User: An arginine on one helix of my target, a bacterial BolA family transcriptional regulator, faces a loop of a 94-residue minibinder. How does the binder hold it?

Target sequence: MNYVHKIDKLLRECFEPIFLEVIDESELHRGHTGFKEGTQTHFKILISAKIFEKMPRVARERAIHKALGSSIMQDIHALSIKFQ

Starting binder: QLSPRARELFEKLVKVKSIKEALEVLEAHGDPVEVRKDYIEVLKADAEARDHLRNLLKKALLDPKDEAVEIIFSILKKGGGDDEDEVFDAIMSQ

Predicted structure:
């Protein structure tokens, strides 16, 4: 499963973002805990959406984790989110 | 290289089994400024502590009834003002 495409689709469906970029950063974390050769372990999300303007940071993180769901969140090791 | 206070915090944090236990450790550690400083120092310096806390945080964020997350970030915010993003980045970026 290509998680970059799956994450991108879910976030667009849930939040109608003004800007969205999903990046597989797994290779940048080679040698860190949770890194596994040939897998997709570390992701960065750059996102801006109107709905986030009224939310504190913890609420924005919860909304994104809920949109991705427990299966995806359990499969990936790290998810870095930058709110634009 | 952990300072003595941050090492003390590290040794407690790697043993917690839930975000609620992590909250109890942070509440007991000291005043908010020192808690934030030591917490961030631990997260930046030690991958095992970071991975452990990240896994607990990921589970807690999926549970809307788990208020300990909000309380932890409230404590960390008191210790450093408006840099909530620094704390999340330290936990979640690795």
């Amino acid at each position: 499963m290509n998680y970059v495409h799956k994450i991108d689709k879910l976030l667009r469906e849930c939040f109608e973002p003004i800007f969205l970029e999903v990046i597989d950063e797994s290779e940048l974390h080679r040698g860190h805990t949770g890194f596994k050769e040939g897998t997709q372990t570390h992701f960065k999300i750059l996102i801006s959406a109107k709905i986030f303007e009224k939310m504190p940071r913890v609420a924005r993180e919860r909304a994104i984790h809920k949109a991705l769901g427990s299966s995806i969140m359990q499969d990936i090791h790290a998810l870095s989110i930058k709110f634009q | 290289q952990l300072s003595p206070r941050a090492r003390e915090l590290f040794e407690k944090l790697v043993k917690v089994k839930s975000i609620k236990e992590a909250l109890e450790v942070l509440e007991a550690h000291g005043d908010p400024v020192e808690v934030r400083k030591d917490y961030i120092e631990v997260l930046k310096a030690d991958a095992e502590a970071r991975d452990h806390l990240r896994n607990l945080l990921k589970k807690a964020l999926l549970d809307p009834k788990d208020e300990a997350v909000e309380i932890i970030f409230s404590i960390l915010k008191k210790g450093g003002g408006d840099d909530e993003d620094e704390v999340f980045d330290a936990i979640m970026s690795q």

Expert: All structures and outcomes here are computed predictions, and none comes from a laboratory measurement. That arginine, target Arg62, hydrogen-bonds to the backbone of binder Ala60, Leu61, Asp63 and Asp66 and forms a salt bridge with binder Glu70. Each round mutates the baseline, the best binder so far.

User: What happens with Leu61 to His plus Phe73 to Tyr?

Expert: Leu61 rests against target Glu61, Arg62 and His65, and Phe73 against target Val58. The pair gives a predicted loss. No reliable binding pose emerges; both mutations add polarity to hydrophobic contacts, and either could be responsible.

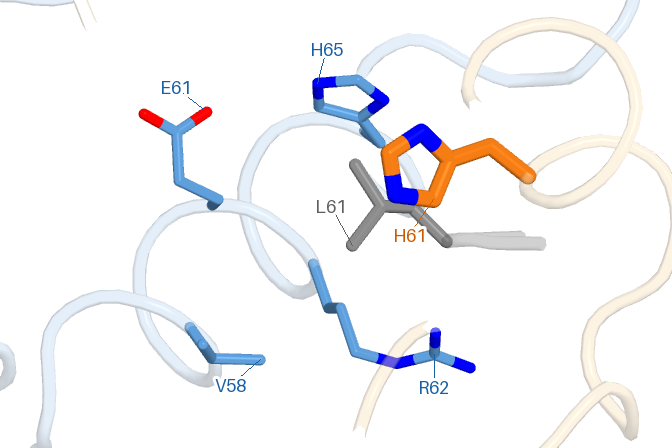
Leu61 to His near target Val58, Glu61, Arg62 and His65, with the old side chain gray, the new orange and the target's residues blue. Dashes in these pictures mark polar contacts in a single prediction; some don't hold up in repeat predictions, and the text doesn't count them.

User: And Asp51 to Asn?

Expert: Asp51 hydrogen-bonds to target Thr33 and His77. The mutation is predicted to be tolerated, without gain, so Asp51 stays. Asn only leans on Thr33, suggesting those bonds contribute little.

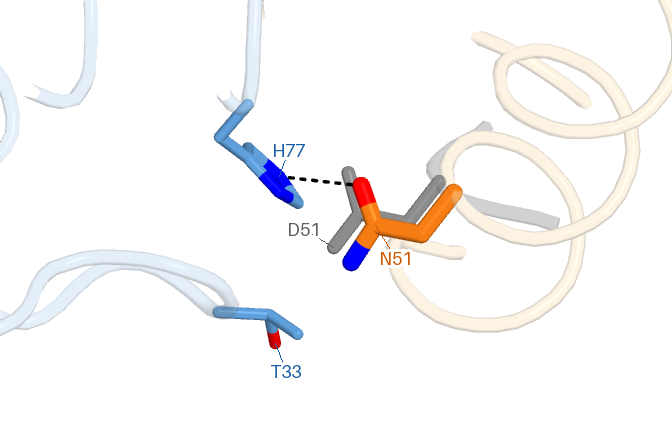
Asp51 to Asn beside target Thr33 and His77.

User: What about Leu61 to Phe with Pro64 to Gln?

Expert: Leu61 lies against target Glu61, Arg62 and His65, while Pro64 grazes Arg62 from the loop. This is predicted to destabilize the complex. The binder's placement becomes uncertain, perhaps through added bulk or a looser loop.

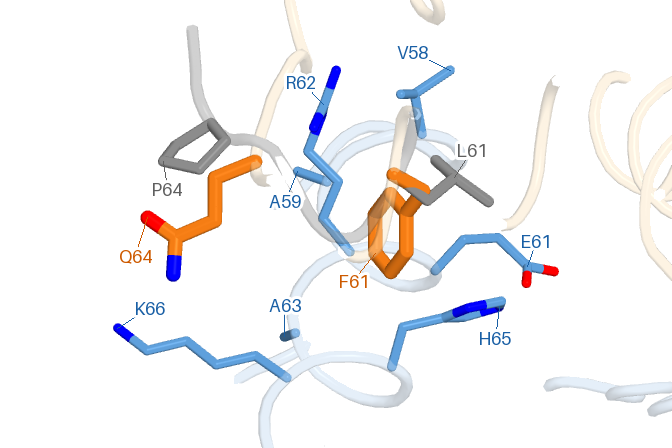
Leu61 to Phe and Pro64 to Gln, overlaid on the earlier pose near target Glu61, Arg62 and His65.

User: Lys58 to Ile with Glu84 to Asp?

Expert: Lys58 hydrogen-bonds to the backbone of target Met73 and Ile76, and Glu84 touches target Arg57. Predicted binding is essentially unchanged, and the baseline stands. Asp84 still meets Arg57 and Ile58 touches Met73, but the lysine's bonds vanish, as does binder Asp51's bond to target His77.

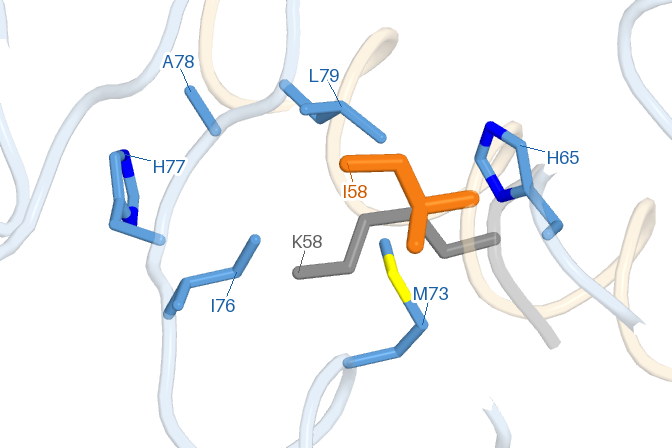
Lys58 to Ile near target Met73, Ile76 and His77.

User: And Glu84 to Asp alone?

Expert: Glu84, in helix 6, lies against target Arg57. Shortening it brings a predicted gain, and Asp84 enters the baseline. The contact persists, possibly with a less mobile charge beside the arginine. By inference, Ile58 offsets this benefit in the previous round.

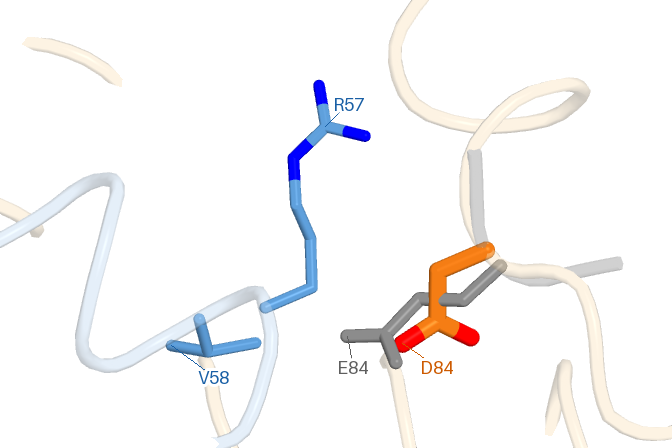
Glu84 to Asp beside target Arg57 and Val58.

User: How about Leu53 to Val with Glu70 to Asp?

Expert: Leu53 has no lasting target contact; Glu70 touches target Val58 and pairs with Arg62. The result is a predicted loss. Asp70 keeps the salt bridge but leaves Val58, and backbone bonds from binder Leu61 to target Arg62 and binder Gln94 to target His42 disappear. Shorter reach may matter, though neither mutation is isolated.

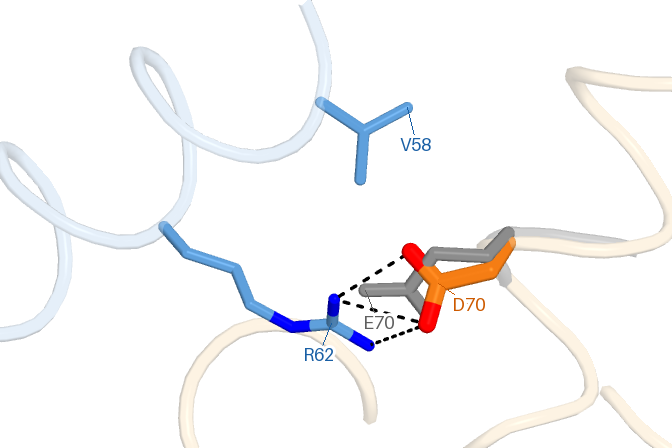
Glu70 to Asp beside target Val58 and Arg62.

User: Val69 to Ala?

Expert: In the baseline, Val69 of helix 5 sits against target Val58. Alanine is predicted to be severely damaging. No dependable pose remains, so the cause is unclear; alanine may be too small to support this corner of the binder.

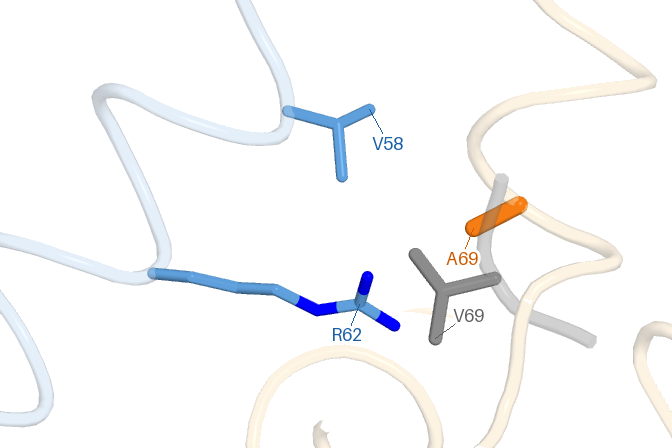
Val69 to Ala near target Val58 and Arg62.

User: What does Met92 to Phe do?

Expert: Met92, in helix 6, only brushes target His65, Ala78, Leu79 and Ser80. The mutation is predicted to be neutral and is not kept. Phe92 meets His65 and forms a backbone hydrogen bond with Leu79, contacts that apparently add little.

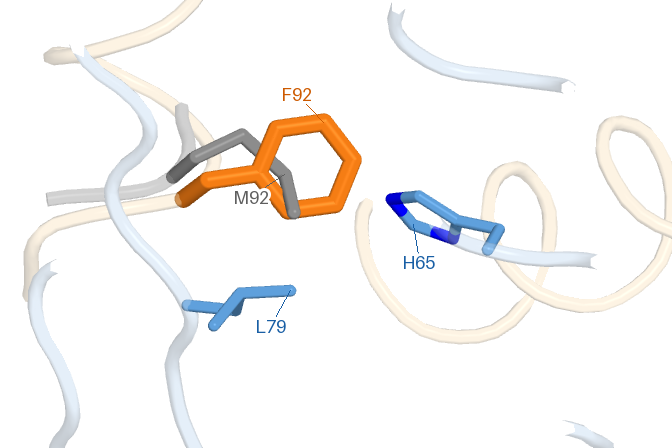
Met92 to Phe beside target His65 and Leu79.

User: Phe73 to Tyr with Gln94 to His?

Expert: Phe73 covers target Val58, and Gln94's backbone bonds to target His42. Together the mutations are predicted to be damaging. Tyr73 touches target Arg57 as well as Val58, while His94 loses the bond. Either that loss or the added hydroxyl could explain it.

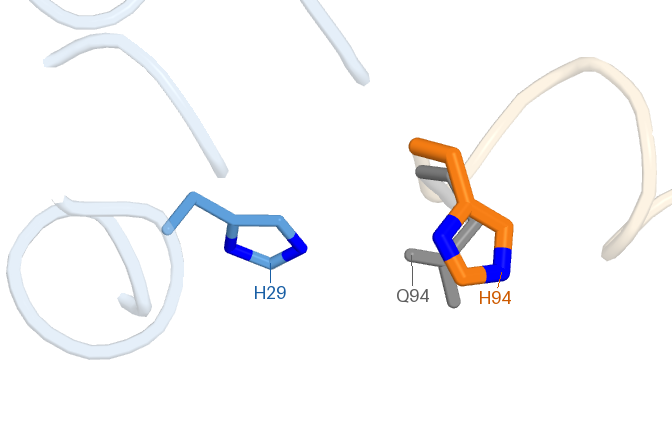
Gln94 to His near target His29.

User: Leu61 to Ala with Asp63 to Phe?

Expert: Both original residues hold target Arg62 through their backbones, and Leu61 also touches target His65. A large predicted loss follows. The binder cannot be placed reliably, perhaps because trimming the leucine or replacing the loop's acid disturbs the arginine's cradle.

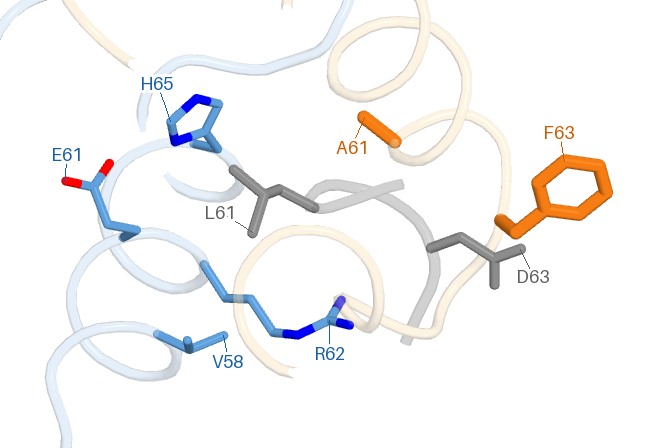
Leu61 to Ala and Asp63 to Phe, overlaid on the earlier pose near target Arg62 and His65.

User: Phe73 to Tyr with Asp89 to Arg?

Expert: Phe73 contacts target Val58, while Asp89 skims target Lys82. This is predicted to destabilize the complex greatly. The pose is unresolved. Arg89 might repel Lys82, but Tyr73, present in other losing pairs, is also suspect.

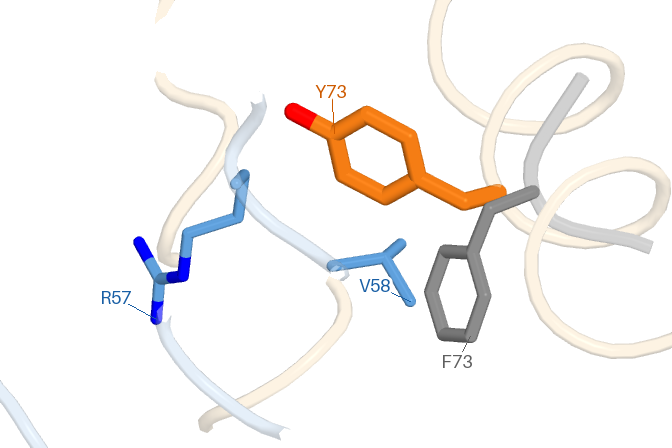
Phe73 to Tyr beside target Arg57 and Val58.

User: What about Lys15 to Ala with Leu53 to Val?

Expert: Neither residue, in helices 1 and 4 respectively, touches the target consistently. The pair is predicted to be advantageous and joins the baseline. The replacements also stay off the target, but binder Asp66 gains a salt bridge with target Arg62, suggesting an indirect effect that cannot be assigned to either.

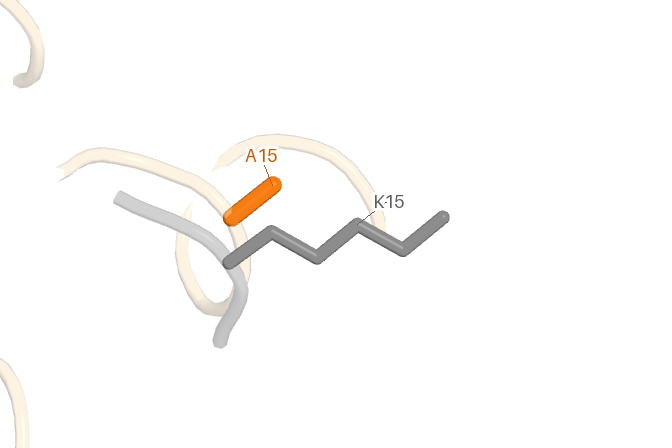
Lys15 to Ala, with no target residue close enough to draw.

User: Glu70 to Trp?

Expert: Glu70 rests on target Val58 and pairs with target Arg62. The predicted loss is large. No credible pose survives, plausibly because a bulky neutral ring replaces the arginine's charge partner.

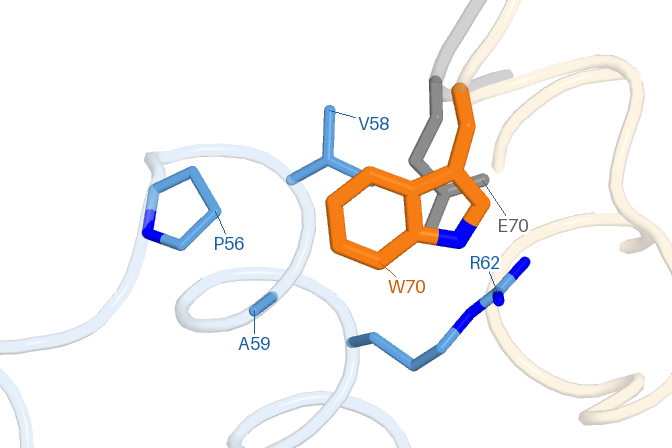
Glu70 to Trp near target Pro56, Val58, Ala59 and Arg62.

User: Arg54 to Tyr with Met92 to Tyr?

Expert: Arg54 hydrogen-bonds to target His77, and Met92 grazes the target strand around Leu79. These mutations are predicted to stabilize the complex, and both are kept. Tyr54 lies on target Ala78 and bonds to Leu79's backbone. Tyr92 bonds to target Glu61 and nestles against it, Ser80 and Ile81. This better coverage of the strand may outweigh binder Lys58's lost bonds to target Met73 and Ile76.

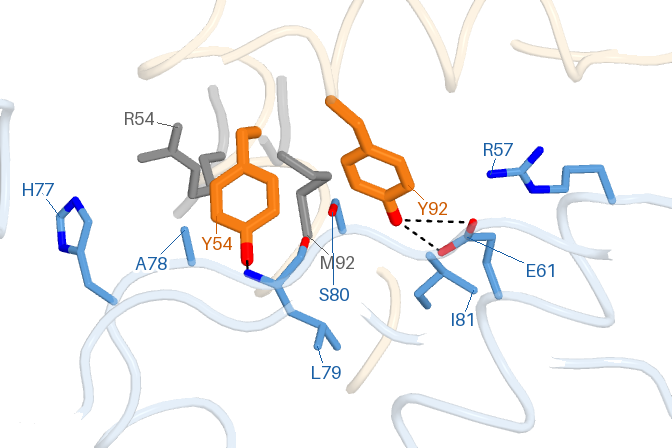
Met92 to Tyr and Arg54 to Tyr near target Glu61, Ala78, Leu79, Ser80 and Ile81.

User: Ile19 to Met with Val69 to Pro?

Expert: Ile19, in helix 2, has no persistent target contact, and Val69 touches target Val58. There is a predicted gain, so both carry forward. Met19 stays off the target, Pro69 merely brushes target Val58 and Arg62, and binder Asp66 loses its salt bridge. The contacts do not explain the gain; proline might stiffen the backbone, but Met19 could also contribute.

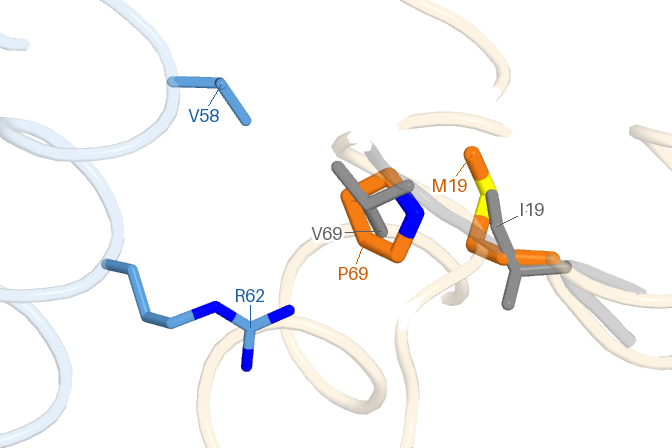
Val69 to Pro and Ile19 to Met, with target Val58 and Arg62.

User: Tyr54 to Arg with Ile91 to Leu?

Expert: Tyr54 engages target Ala78 and Leu79, while Ile91 has no regular target partner. The pair is predicted to be tolerated, with no advantage, so the baseline holds. Neither new residue settles on the target, and binder Lys58 shifts its bond from target His77 to Met73. Tyr54 seems dispensable, unless Leu91 compensates.

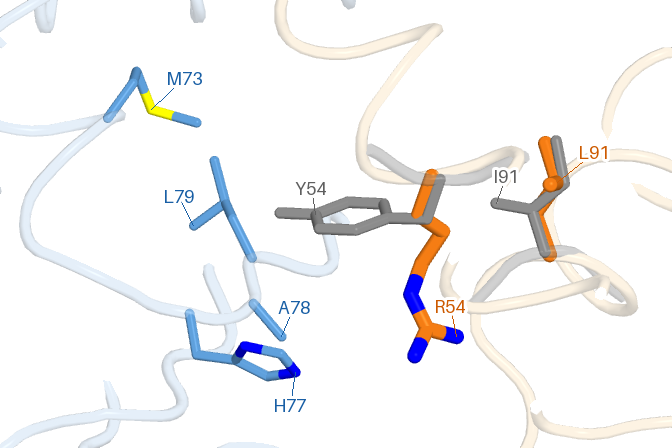
Tyr54 to Arg and Ile91 to Leu, with target Met73, His77, Ala78 and Leu79.

User: Tyr92 to Met?

Expert: Tyr92 bonds to target Glu61 and touches Ser80 and Ile81. Reverting it gives a predicted loss, so tyrosine stays. Methionine hardly reaches target Glu61 and Leu79. Since phenylalanine brings no gain on an earlier baseline, the hydroxyl probably matters.

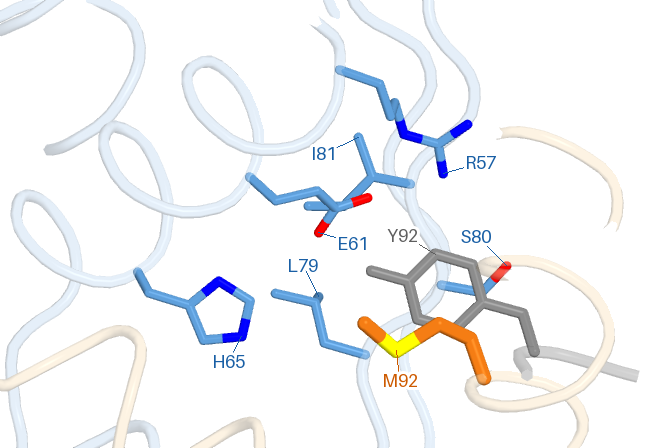
Tyr92 to Met near target Glu61, Leu79, Ser80 and Ile81.

User: Which design is best overall?

Expert: The one carrying Ala15, Met19, Val53, Tyr54, Pro69, Asp84 and Tyr92 shows a large predicted gain over the start, with a confidently modelled interface.

Final binder: QLSPRARELFEKLVAVKSMKEALEVLEAHGDPVEVRKDYIEVLKADAEARDHVYNLLKKALLDPKDEAPEIIFSILKKGGGDDDDEVFDAIYSQ

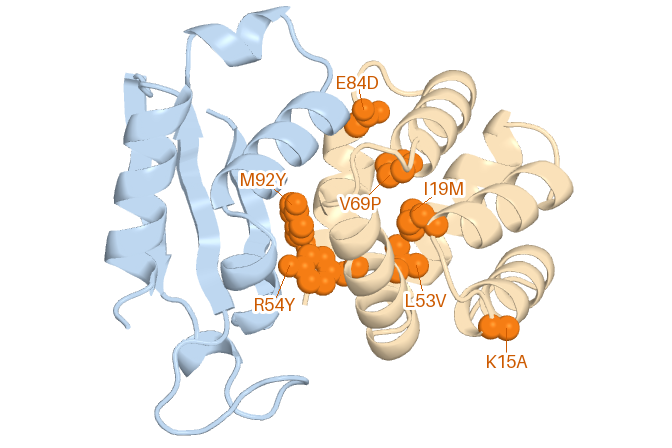
The final complex, with the target pale blue, the binder pale orange and the mutated side chains as orange spheres.

User: What does this target want from a binder?

Expert: The predictions favor cradling target Arg62 with the backbone of binder Ala60, Leu61, Asp63 and Asp66, plus a long acid, Glu70. They favor the acids Asp84 and Asp85 beside target Arg57, and a hydrogen-bonding ring, Tyr92, at target Glu61. Hydrophobic side chains complete the modelled interface: binder Leu61 and Leu62 on target His65, and binder Phe73 and Phe88 on target Val58. Binder position 69 accepts valine or proline, and Lys58 seems worth keeping.

The predictions disfavor Ala69 and Trp70 in the binder. Replacing Leu61 or Asp63, shortening Glu70, or introducing Tyr73 or Arg89 also looks risky, though that evidence comes only from paired mutations.